Interviewer: A tryptophan sits on a strand of our target, a DNA methylase from Corynebacterium, at the site facing a 72-residue minibinder.

The target sequence is: MLFDATVIPRKPHQVMPGVVHLPAFFTSDEQREIIEQARELARSVADTPVAMRQPRVGKGQMDAWMLSLGWFWATNPYRMLQEVDGYQVPPVPENFQRIAGEVMDRAREIDPRVGETPRVETALVNFYPPGKGMGMHVDAEEESENAVVSLSFGQDCVFRIEGHDILLMSGDALVFGGPARRARHGVLGAKKGTSALLEGRLNITMRQMEK

The starting binder is: DDDDEEGEDGGSYAIRRAPKHQARNARAFIRFLAGERDENEEAEDAELSAESQEELAAELEALFAIIRSLGQ

The two are predicted to dock like this:
């Protein structure tokens, strides 16, 4: 079979050392609230230098629309900025730190190697139109080795980390930390018709910047 | 490939896309921001044609007008 992830039981589990998948971590109401919170944040900075947009990398452009919170993830060259052209990067909402704590508490029960709860100093809000994903990469712009907390909403996707494929559905949380903090990962495209909440996929990644 | 140009020097993150892919992508984002669901995916696919970057700019401008009307 081409997609072993479709036969894996959807329960909290260790995918590999330092990677924990928490299926259905959020209730439907929480999913709707977080999606709308993301919309409000994106609207609040529209038509500014810090607006949610498709980053340009080299001569190409990302399929995802990215909103930076706390620190702005800039490209050409890669760098992290606290303001852009005099505009302040929107702050990370206070509830994100609580969410990261709750996710990490659950993740550590399954694999303590995920490590300490990150201080959520930055978050990326990524909207993937239906069918779109992101190629394999390593997160490299943060000095901290503390875990990345990743939240998924909307359409299903296959998340690939090292040699593992994980089915992510709306309301899932994923943590990669410890030995997996710098693991190569990517997203194999949002699957049309798999969500009543959102036409596309919304991902929120929460990270610590400094040691 | 006129419709699916691959990204040059964009690495794993980015691909150069034909204008109609960009317009379709932008339309999906506009719907996300407005809170609308796409109830006619087939009609949306048919609407998306080999239209220019100028149409993309017009859609983005219309998006900003919608956002202003929502009281940002």
């Amino acid at each position: 079979m081409l997609f072993d992830a479709t036969v894996i039981p959807r329960k909290p589990h260790q995918v590999m050392p330092g990677v924990v998948h928490l299926p259905a971590f959020f209730t439907s109401d929480e999913q709707r609230e977080i999606i709308e919170q993301a919309r409000e944040l994106a609207r609040s900075v529209a038509d500014t230098p810090v607006a949610m947009r498709q980053p340009r990398v080299g001569k190409g452009q990302m399929d995802a629309w990215m909103l930076s919170l706390g620190w702005f993830w800039a490209t050409n060259p890669y760098r992290m900025l606290q303001e852009v052209d005099g505009y302040q990067v929107p702050p990370v909402p206070e509830n994100f730190q609580r969410i990261a704590g709750e996710v990490m508490d659950r993740a550590r029960e399954i694999d303590p190697r995920v490590g300490e709860t990150p201080r959520v100093e930055t978050a990326l809000v990524n909207f993937y139109p239906p069918g779109k994903g992101m190629g394999m990469h390593v997160d490299a712009e943060e000095e901290s080795e503390n875990a990345v907390v990743s939240l998924s909403f909307g359409q299903d996707c296959v998340f690939r980390i090292e040699g593992h494929d994980i089915l992510l559905m709306s309301g899932d949380a994923l943590v990669f930390g410890g030995p997996a903090r710098r693991a190569r990962h990517g997203v194999l495209g949002a699957k049309k018709g798999t969500s009543a909440l959102l036409e596309g996929r919304l991902n929120i990644t929460m990270r610590q910047m400094e040691k | 490939d006129d419709d699916d140009e691959e990204g040059e020097d964009g690495g794993s993150y980015a691909i150069r896309r034909a204008p109609k892919h960009q317009a379709r992508n932008a339309r999906a984002f506009i719907r996300f921001l407005a809170g609308e669901r796409d109830e006619n995916e087939e009609a949306e696919d048919a609407e998306l044609s080999a239209e220019s970057q100028e149409e993309l700019a017009a859609e983005l401008e219309a998006l900003f007008a919608i956002i202003r009307s929502l009281g940002q």

What surrounds that tryptophan?

Designer: The target's Trp65 shares the site with nonpolar Met52, Phe127, Leu198 and Leu202, and with charged residues including Arg39, Arg43 and Glu199. Every structure and outcome here is computed, not measured. Each variant is built on the best design so far, the incumbent, and compared with it.

Interviewer: The binder's Asp38, in a loop, rests against the target's Glu199. How does changing aspartate 38 to asparagine affect recognition?

Designer: Predicted recognition looks essentially the same, so the incumbent stays. The pose shifts, Asn38 has no lasting contact, and the binder's Ser12 loses some contacts with the target's Gly135 and Met136. Removing a negative charge beside a glutamate brings no evident net gain.

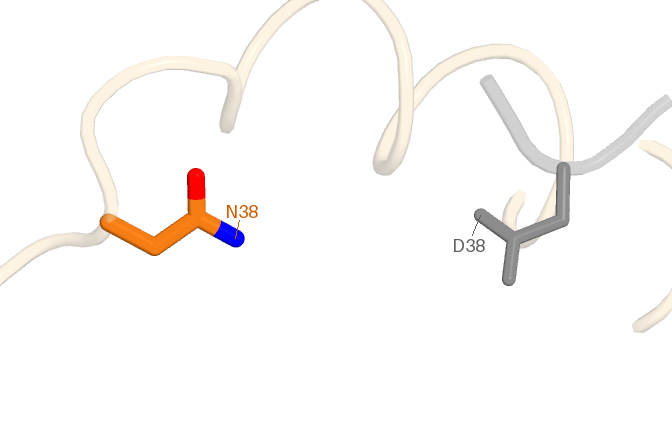
Aspartate 38 to asparagine, with the old side chain gray and the new one orange; target residues, otherwise blue, are too distant to appear. The close-ups each come from a single predicted structure, whose polar contacts are dashed; only those that persist from model to model count as bonds in the text.

Interviewer: In the binder's first helix, Asn25 hydrogen-bonds to the target's Gln54, Trp65 and Asp63 backbone, and touches Pro129. Its loop residue Arg37 bonds to the target's Ala196 backbone. Does asparagine 25 to methionine, with arginine 37 to methionine, hurt or help?

Designer: It hurts predicted binding, and no reliable pose emerges. Methionine cannot reproduce either side chain's hydrogen bonds, so either mutation could be responsible.

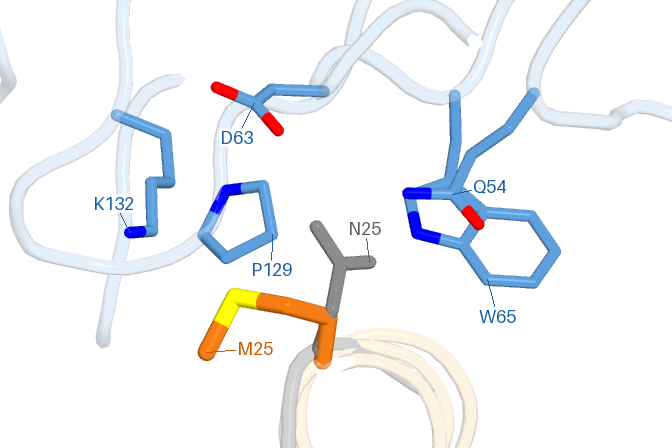
Asparagine 25 to methionine, with the target's Gln54, Asp63, Trp65 and Pro129.

Interviewer: Leu60, in the binder's third helix, has no regular target partner. Would leucine 60 to glutamate hurt the grip?

Designer: No, binding is expected to hold steady. In a shifted pose, Glu60 grazes the target's Gly189. The binder's Arg37 gains a salt bridge to target Glu199, while its Ile67 leaves target Ala46. Those changes may cancel, and the leucine stays.

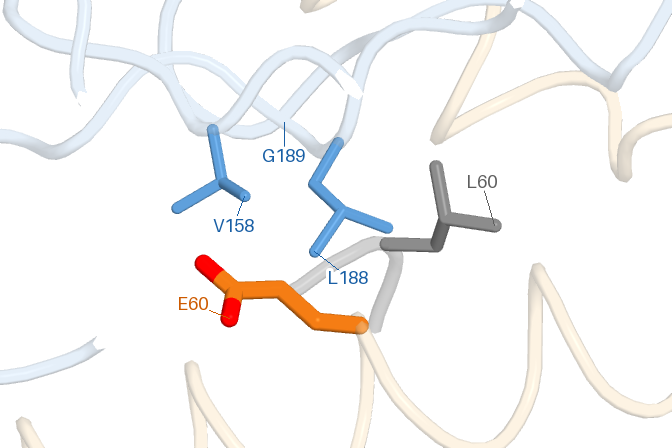
Leucine 60 to glutamate, with the target's Val158, Leu188 and Gly189.

Interviewer: On the binder's first helix, Ala26 brushes the target's Trp65, while Phe32 nestles among the target's Arg39, Met52, Phe127, Leu198 and Leu202. Does alanine 26 to glutamine, with phenylalanine 32 to histidine, weaken or strengthen binding?

Designer: It greatly weakens predicted binding and leaves the placement uncertain. A smaller, more polar ring probably suits that greasy pocket poorly, though glutamine could also crowd Trp65.

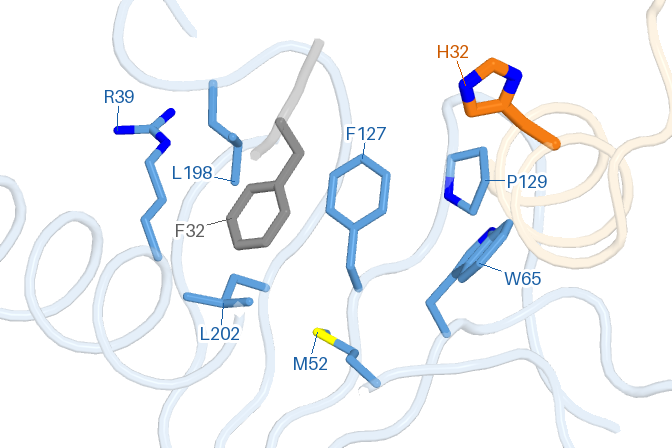
Phenylalanine 32 to histidine, overlaid on the earlier pose, with the target's Arg39, Met52, Phe127, Leu198 and Leu202.

Interviewer: The binder's terminal Gln72 makes no lasting contact. Would glutamine 72 to asparagine be worth keeping?

Designer: Not especially; computed binding barely changes. The pose moves, Asn72 skims the target's Ile8, and the binder's Ile67 loses target Ala46. Shortening an amide side chain at the chain's end probably matters little.

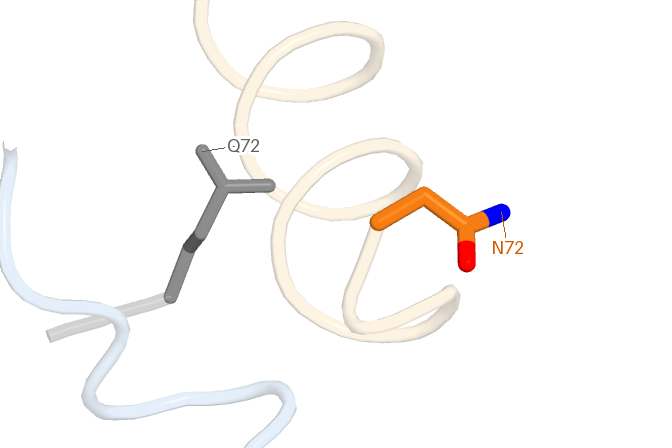
Glutamine 72 to asparagine, with no target residue near enough to draw.

Interviewer: Does asparagine 25 to phenylalanine, replacing the binder's hydrogen-bond partner for target Gln54, Asp63 and Trp65, leave binding unchanged?

Designer: No, predicted binding goes down, without a dependable pose. This mutation stands alone, so position 25 itself matters. Together with the methionine variant, it suggests that this spot needs a compact polar group more than hydrophobic bulk.

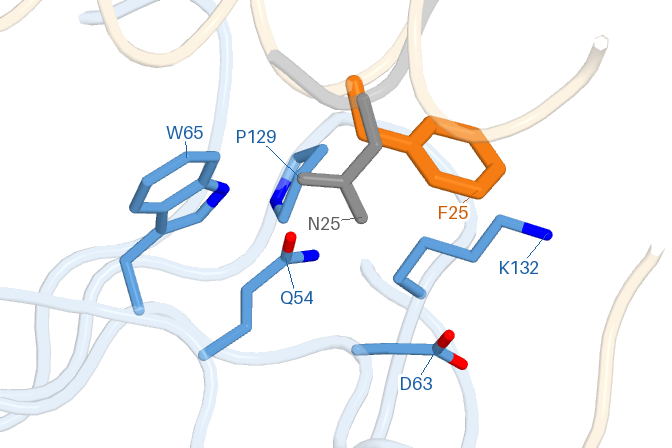
Asparagine 25 to phenylalanine, with the target's Gln54, Asp63, Trp65 and Pro129.

Interviewer: The binder's Arg16, in the first helix, lies against target Lys59, and its Asp45, in the second, just reaches target Lys192. What do arginine 16 to glutamate and aspartate 45 to arginine do to recognition?

Designer: Modelled recognition suffers badly, and the binder has no clear placement. Arg45 might repel Lys192, but with two charges reversed together, the cause remains unresolved.

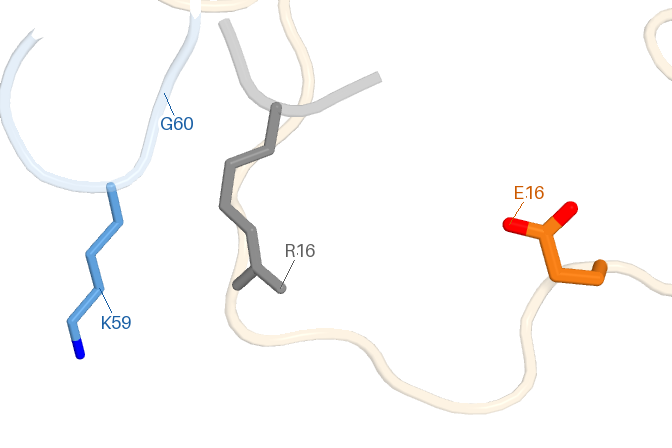
Arginine 16 to glutamate, overlaid on the earlier pose, with the target's Lys59 and Gly60.

Interviewer: Leu70, in the binder's third helix, only grazes the target's Arg43. Tell me whether leucine 70 to phenylalanine hurts or helps.

Designer: It helps predicted binding, and this becomes the incumbent. Phe70 settles against Arg43, plausibly because a flat ring offers arginine a broader surface. The binder's Phe64 and Ile67 now meet target Trp65, with Ile67 leaving Ala46, and its Tyr13 gains target Val57. The benefit may therefore extend beyond the ring.

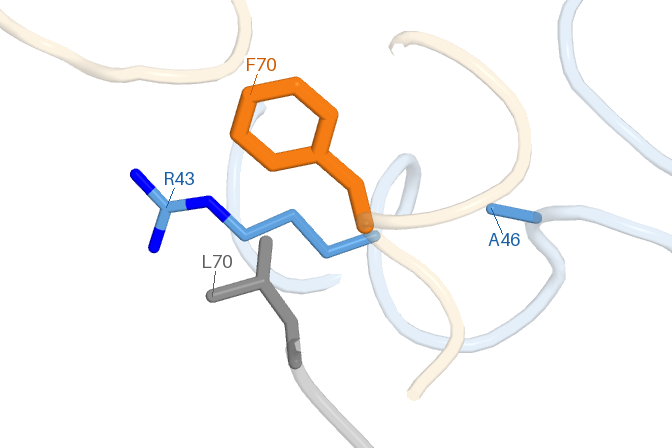
Leucine 70 to phenylalanine, with the target's Arg43 and Ala46.

Interviewer: In this incumbent, the binder's Asp38 has no stable contact. Would aspartate 38 to leucine hurt the grip?

Designer: Yes, it is predicted to weaken binding. Leu38 finds no partner either, and the pose shifts. Binder Ala28 gains target Phe127, but the new contacts with target Arg43 and Val57 disappear, and the binder's Glu36 approaches the target's own Glu36. Lost packing and charge repulsion may explain the decline.

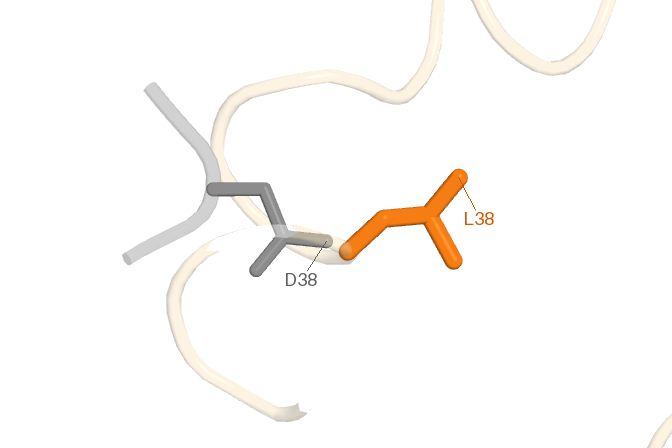
Aspartate 38 to leucine, with no target residue within drawing range.

Interviewer: The binder's first-helix Tyr13 touches the target's Val57, Met62, Trp73, Tyr78, Met134 and His137, while its Phe32 fills the nonpolar pocket. Does tyrosine 13 to leucine, with phenylalanine 32 to aspartate, strengthen or weaken binding?

Designer: It weakens it sharply in the prediction, with no trustworthy pose. Burying a carboxylate away from water is usually costly, though losing the tyrosine ring may contribute.

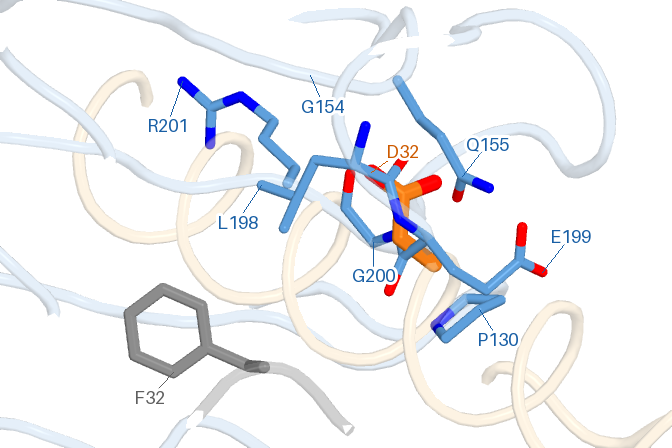
Phenylalanine 32 to aspartate, overlaid on the earlier pose, with the target's Pro130, Leu198 and Glu199.

Interviewer: Starting from those same contacts, would tyrosine 13 to arginine, with phenylalanine 32 to aspartate, be worth adopting?

Designer: No, expected binding declines steeply, and the pose is again unresolved. The shared aspartate is a natural suspect, but both variants also remove the binder's tyrosine, so neither isolates it.

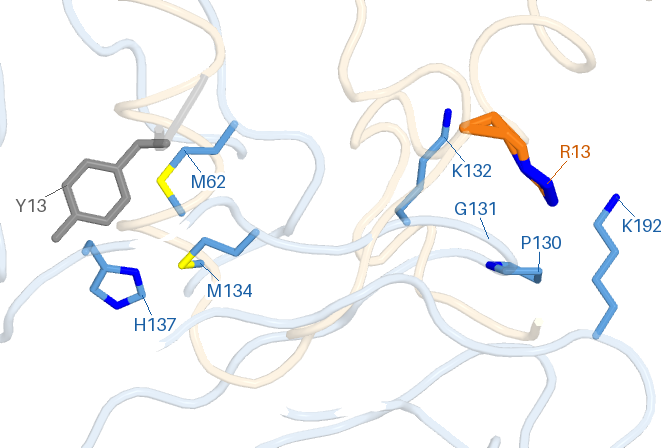
Tyrosine 13 to arginine, overlaid on the earlier pose, with the target's Met62, Met134 and His137.

Interviewer: The binder's Glu5, in a loop, has no consistent partner, while its first-helix Phe29 presses against the target's Met52, Trp65 and Phe127. Do glutamate 5 to tyrosine and phenylalanine 29 to tryptophan leave binding unchanged?

Designer: No, computed binding falls a long way, with no convincing pose. Tryptophan may be too large for the space phenylalanine occupies, although I cannot exclude an effect from position 5.

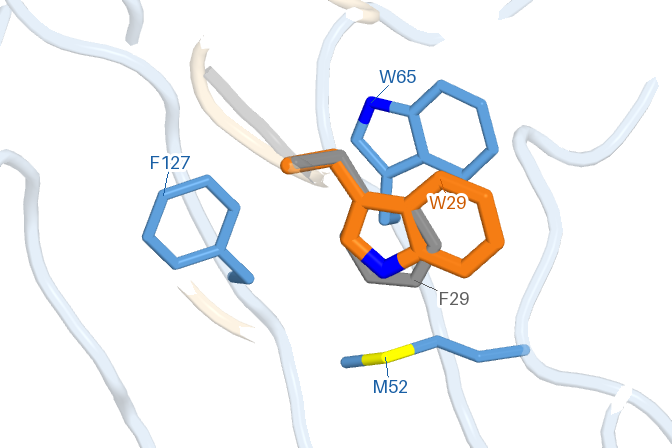
Phenylalanine 29 to tryptophan, with the target's Met52, Trp65 and Phe127.

Interviewer: Leu33, in the binder's first helix, hydrogen-bonds through its backbone to the target's Arg43. How does leucine 33 to phenylalanine affect recognition?

Designer: Predicted recognition suffers severely, and the placement becomes uncertain. A backbone bond needs no particular side chain, so that contact doesn't explain it. The rigid ring may simply not fit against the target's helix.

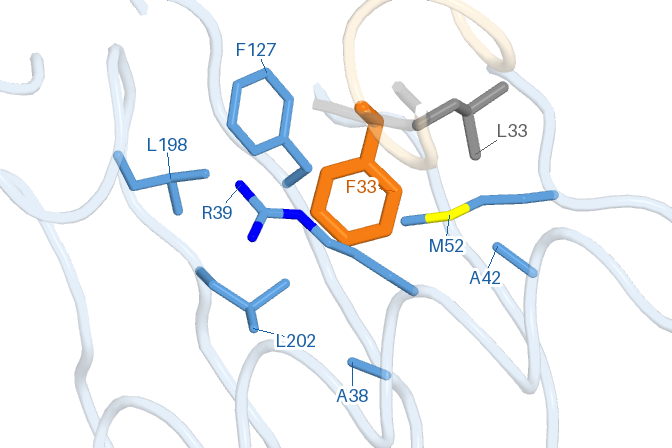
Leucine 33 to phenylalanine, with the target's Ala38, Arg39, Ala42 and Met52.

Interviewer: Neither the binder's first-helix Pro19 nor its Asp38 holds on to the target. Does proline 19 to leucine, with aspartate 38 to leucine, help or hurt?

Designer: It helps modelled binding, and both mutations enter the incumbent. Neither leucine makes a lasting contact. As the pose shifts, binder Ser12 loses its backbone bond to target Gly135, and binder Tyr13 leaves target Val57 and Trp73, so contacts don't explain the gain. Since Leu38 alone fares worse, the change at 19 makes the difference here, perhaps because removing proline restores a helical backbone hydrogen bond.

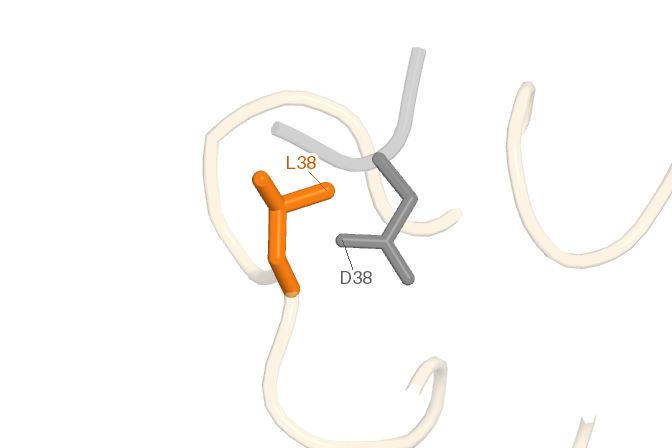
Aspartate 38 to leucine, with no target residue close enough to show.

Interviewer: The binder's Phe29 still meets target Met52, Trp65 and Phe127, and its third-helix Gly71 brushes target Arg43 and Ala46. Would phenylalanine 29 to threonine, with glycine 71 to arginine, hurt the grip?

Designer: Yes, predicted binding is much weaker, with no settled pose. Threonine probably leaves the nonpolar patch underfilled, and the added arginine could repel Arg43.

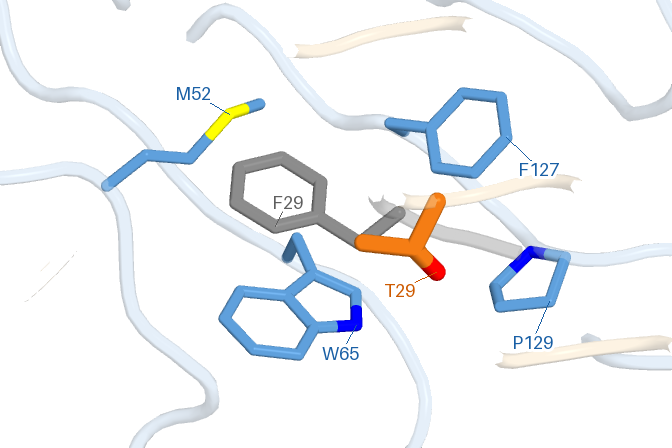
Phenylalanine 29 to threonine, with the target's Met52, Trp65, Phe127 and Pro129.

Interviewer: The binder's Ala26 skims target Trp65, while its Leu33 touches target Ala42 and bonds to Arg43. Do alanine 26 to isoleucine and leucine 33 to lysine weaken or strengthen binding?

Designer: They weaken computed binding greatly, despite new contacts. Ile26 rests on Trp65, Lys33 keeps leucine's contacts and also leans on Arg43, and binder Gln22 and Ala28 gain target Gln54 and Phe127, respectively. However, binder Phe64 loses Trp65 and Phe70 loses Arg43. Extra bulk may displace the third helix, or lysine's charge may be unwelcome beside arginine.

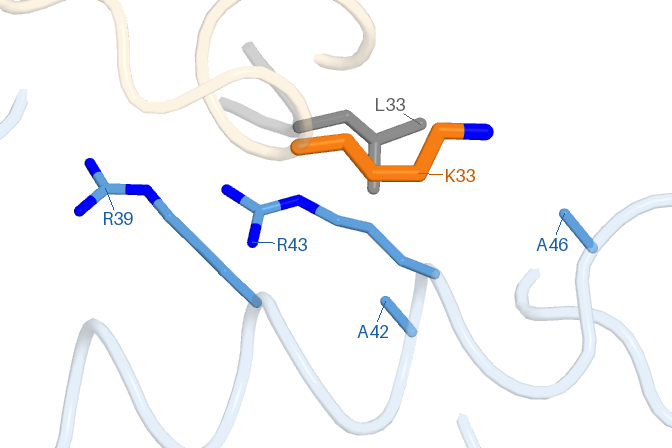
Leucine 33 to lysine, with the target's Arg39, Ala42, Arg43 and Ala46.

Interviewer: The binder's loop residues Arg37 and Glu51 currently lack steady partners. Would arginine 37 to aspartate, with glutamate 51 to methionine, be worth keeping?

Designer: Yes, predicted binding improves, and both are carried forward. Met51 makes no lasting contact, and Asp37 sits near the target's like-charged Glu199. But the binder's Leu38 backbone now bonds to Glu199, and its Glu41 forms a salt bridge with target Lys192. These gains may outweigh the repulsion, though neither mutation can take sole credit.

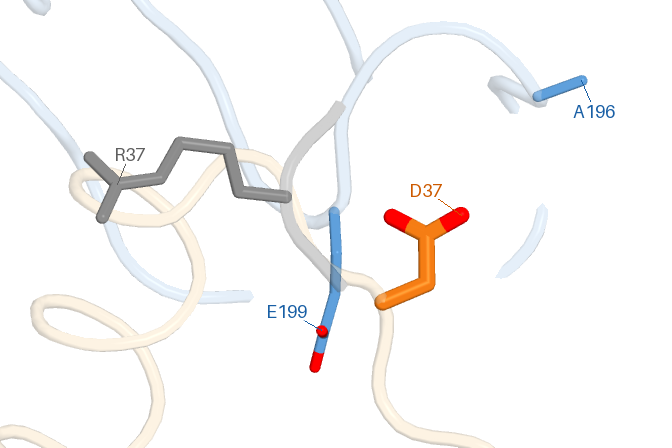
Arginine 37 to aspartate, with the target's Ala196 and Glu199.

Interviewer: The binder's Phe32 occupies its pocket, and its third-helix Arg68 lies against target Asp47. Do phenylalanine 32 to serine and arginine 68 to asparagine leave binding unchanged?

Designer: No, expected binding drops heavily, with no reliable placement. Serine probably leaves the pocket empty, while asparagine removes a positive charge near Asp47. Either could contribute.

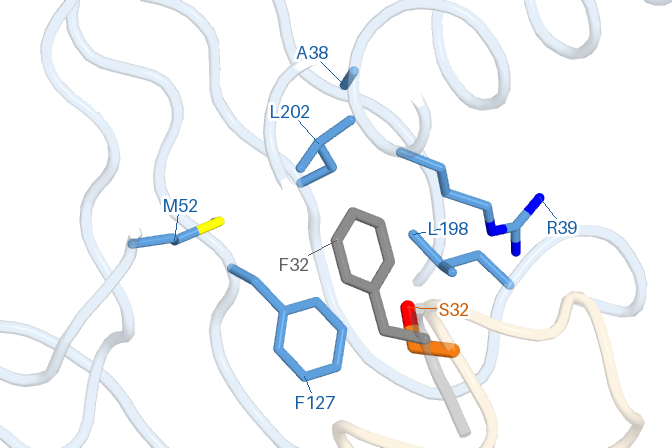
Phenylalanine 32 to serine, overlaid on the earlier pose, with the target's Arg39, Met52, Phe127, Leu198 and Leu202.

Interviewer: Which design ranks best overall?

Designer: The one combining leucine 70 to phenylalanine, proline 19 to leucine, aspartate 38 to leucine, arginine 37 to aspartate and glutamate 51 to methionine. Its predicted binding is far better than the start's, and its interface is modelled with confidence.

Its sequence is: DDDDEEGEDGGSYAIRRALKHQARNARAFIRFLAGEDLENEEAEDAELSAMSQEELAAELEALFAIIRSFGQ

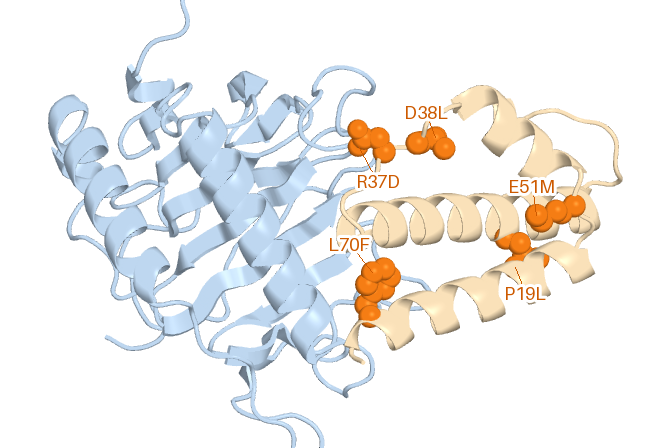
The whole final complex, with the target pale blue, the binder pale orange and side chains that differ from the start as orange spheres.

Interviewer: What does this target want from a binder?

Designer: The predictions favor a first helix with phenylalanine at 29, against the target's Met52, Trp65 and Phe127, and at 32, in the pocket beside Leu198 and Leu202. They also favor asparagine at binder position 25 for hydrogen bonding, leucine at 33 and, at least alongside Leu38, leucine over proline at 19.

On the third helix, they favor nonpolar side chains at 64 and 67 covering the target's Trp65, and an aromatic ring at 70 against its Arg43. Around this core, the best design pairs binder His21, Arg31 and Glu41 with target Asp63, Glu199 and Lys192, respectively.

The predictions disfavor hydrophobic bulk at binder position 25 and a ring at 33. With less certainty, because the mutations come in pairs, they also disfavor polar or charged replacements at 32, a larger or smaller side chain at 29, lysine at 33, and reversing the charges at 16 and 45 together.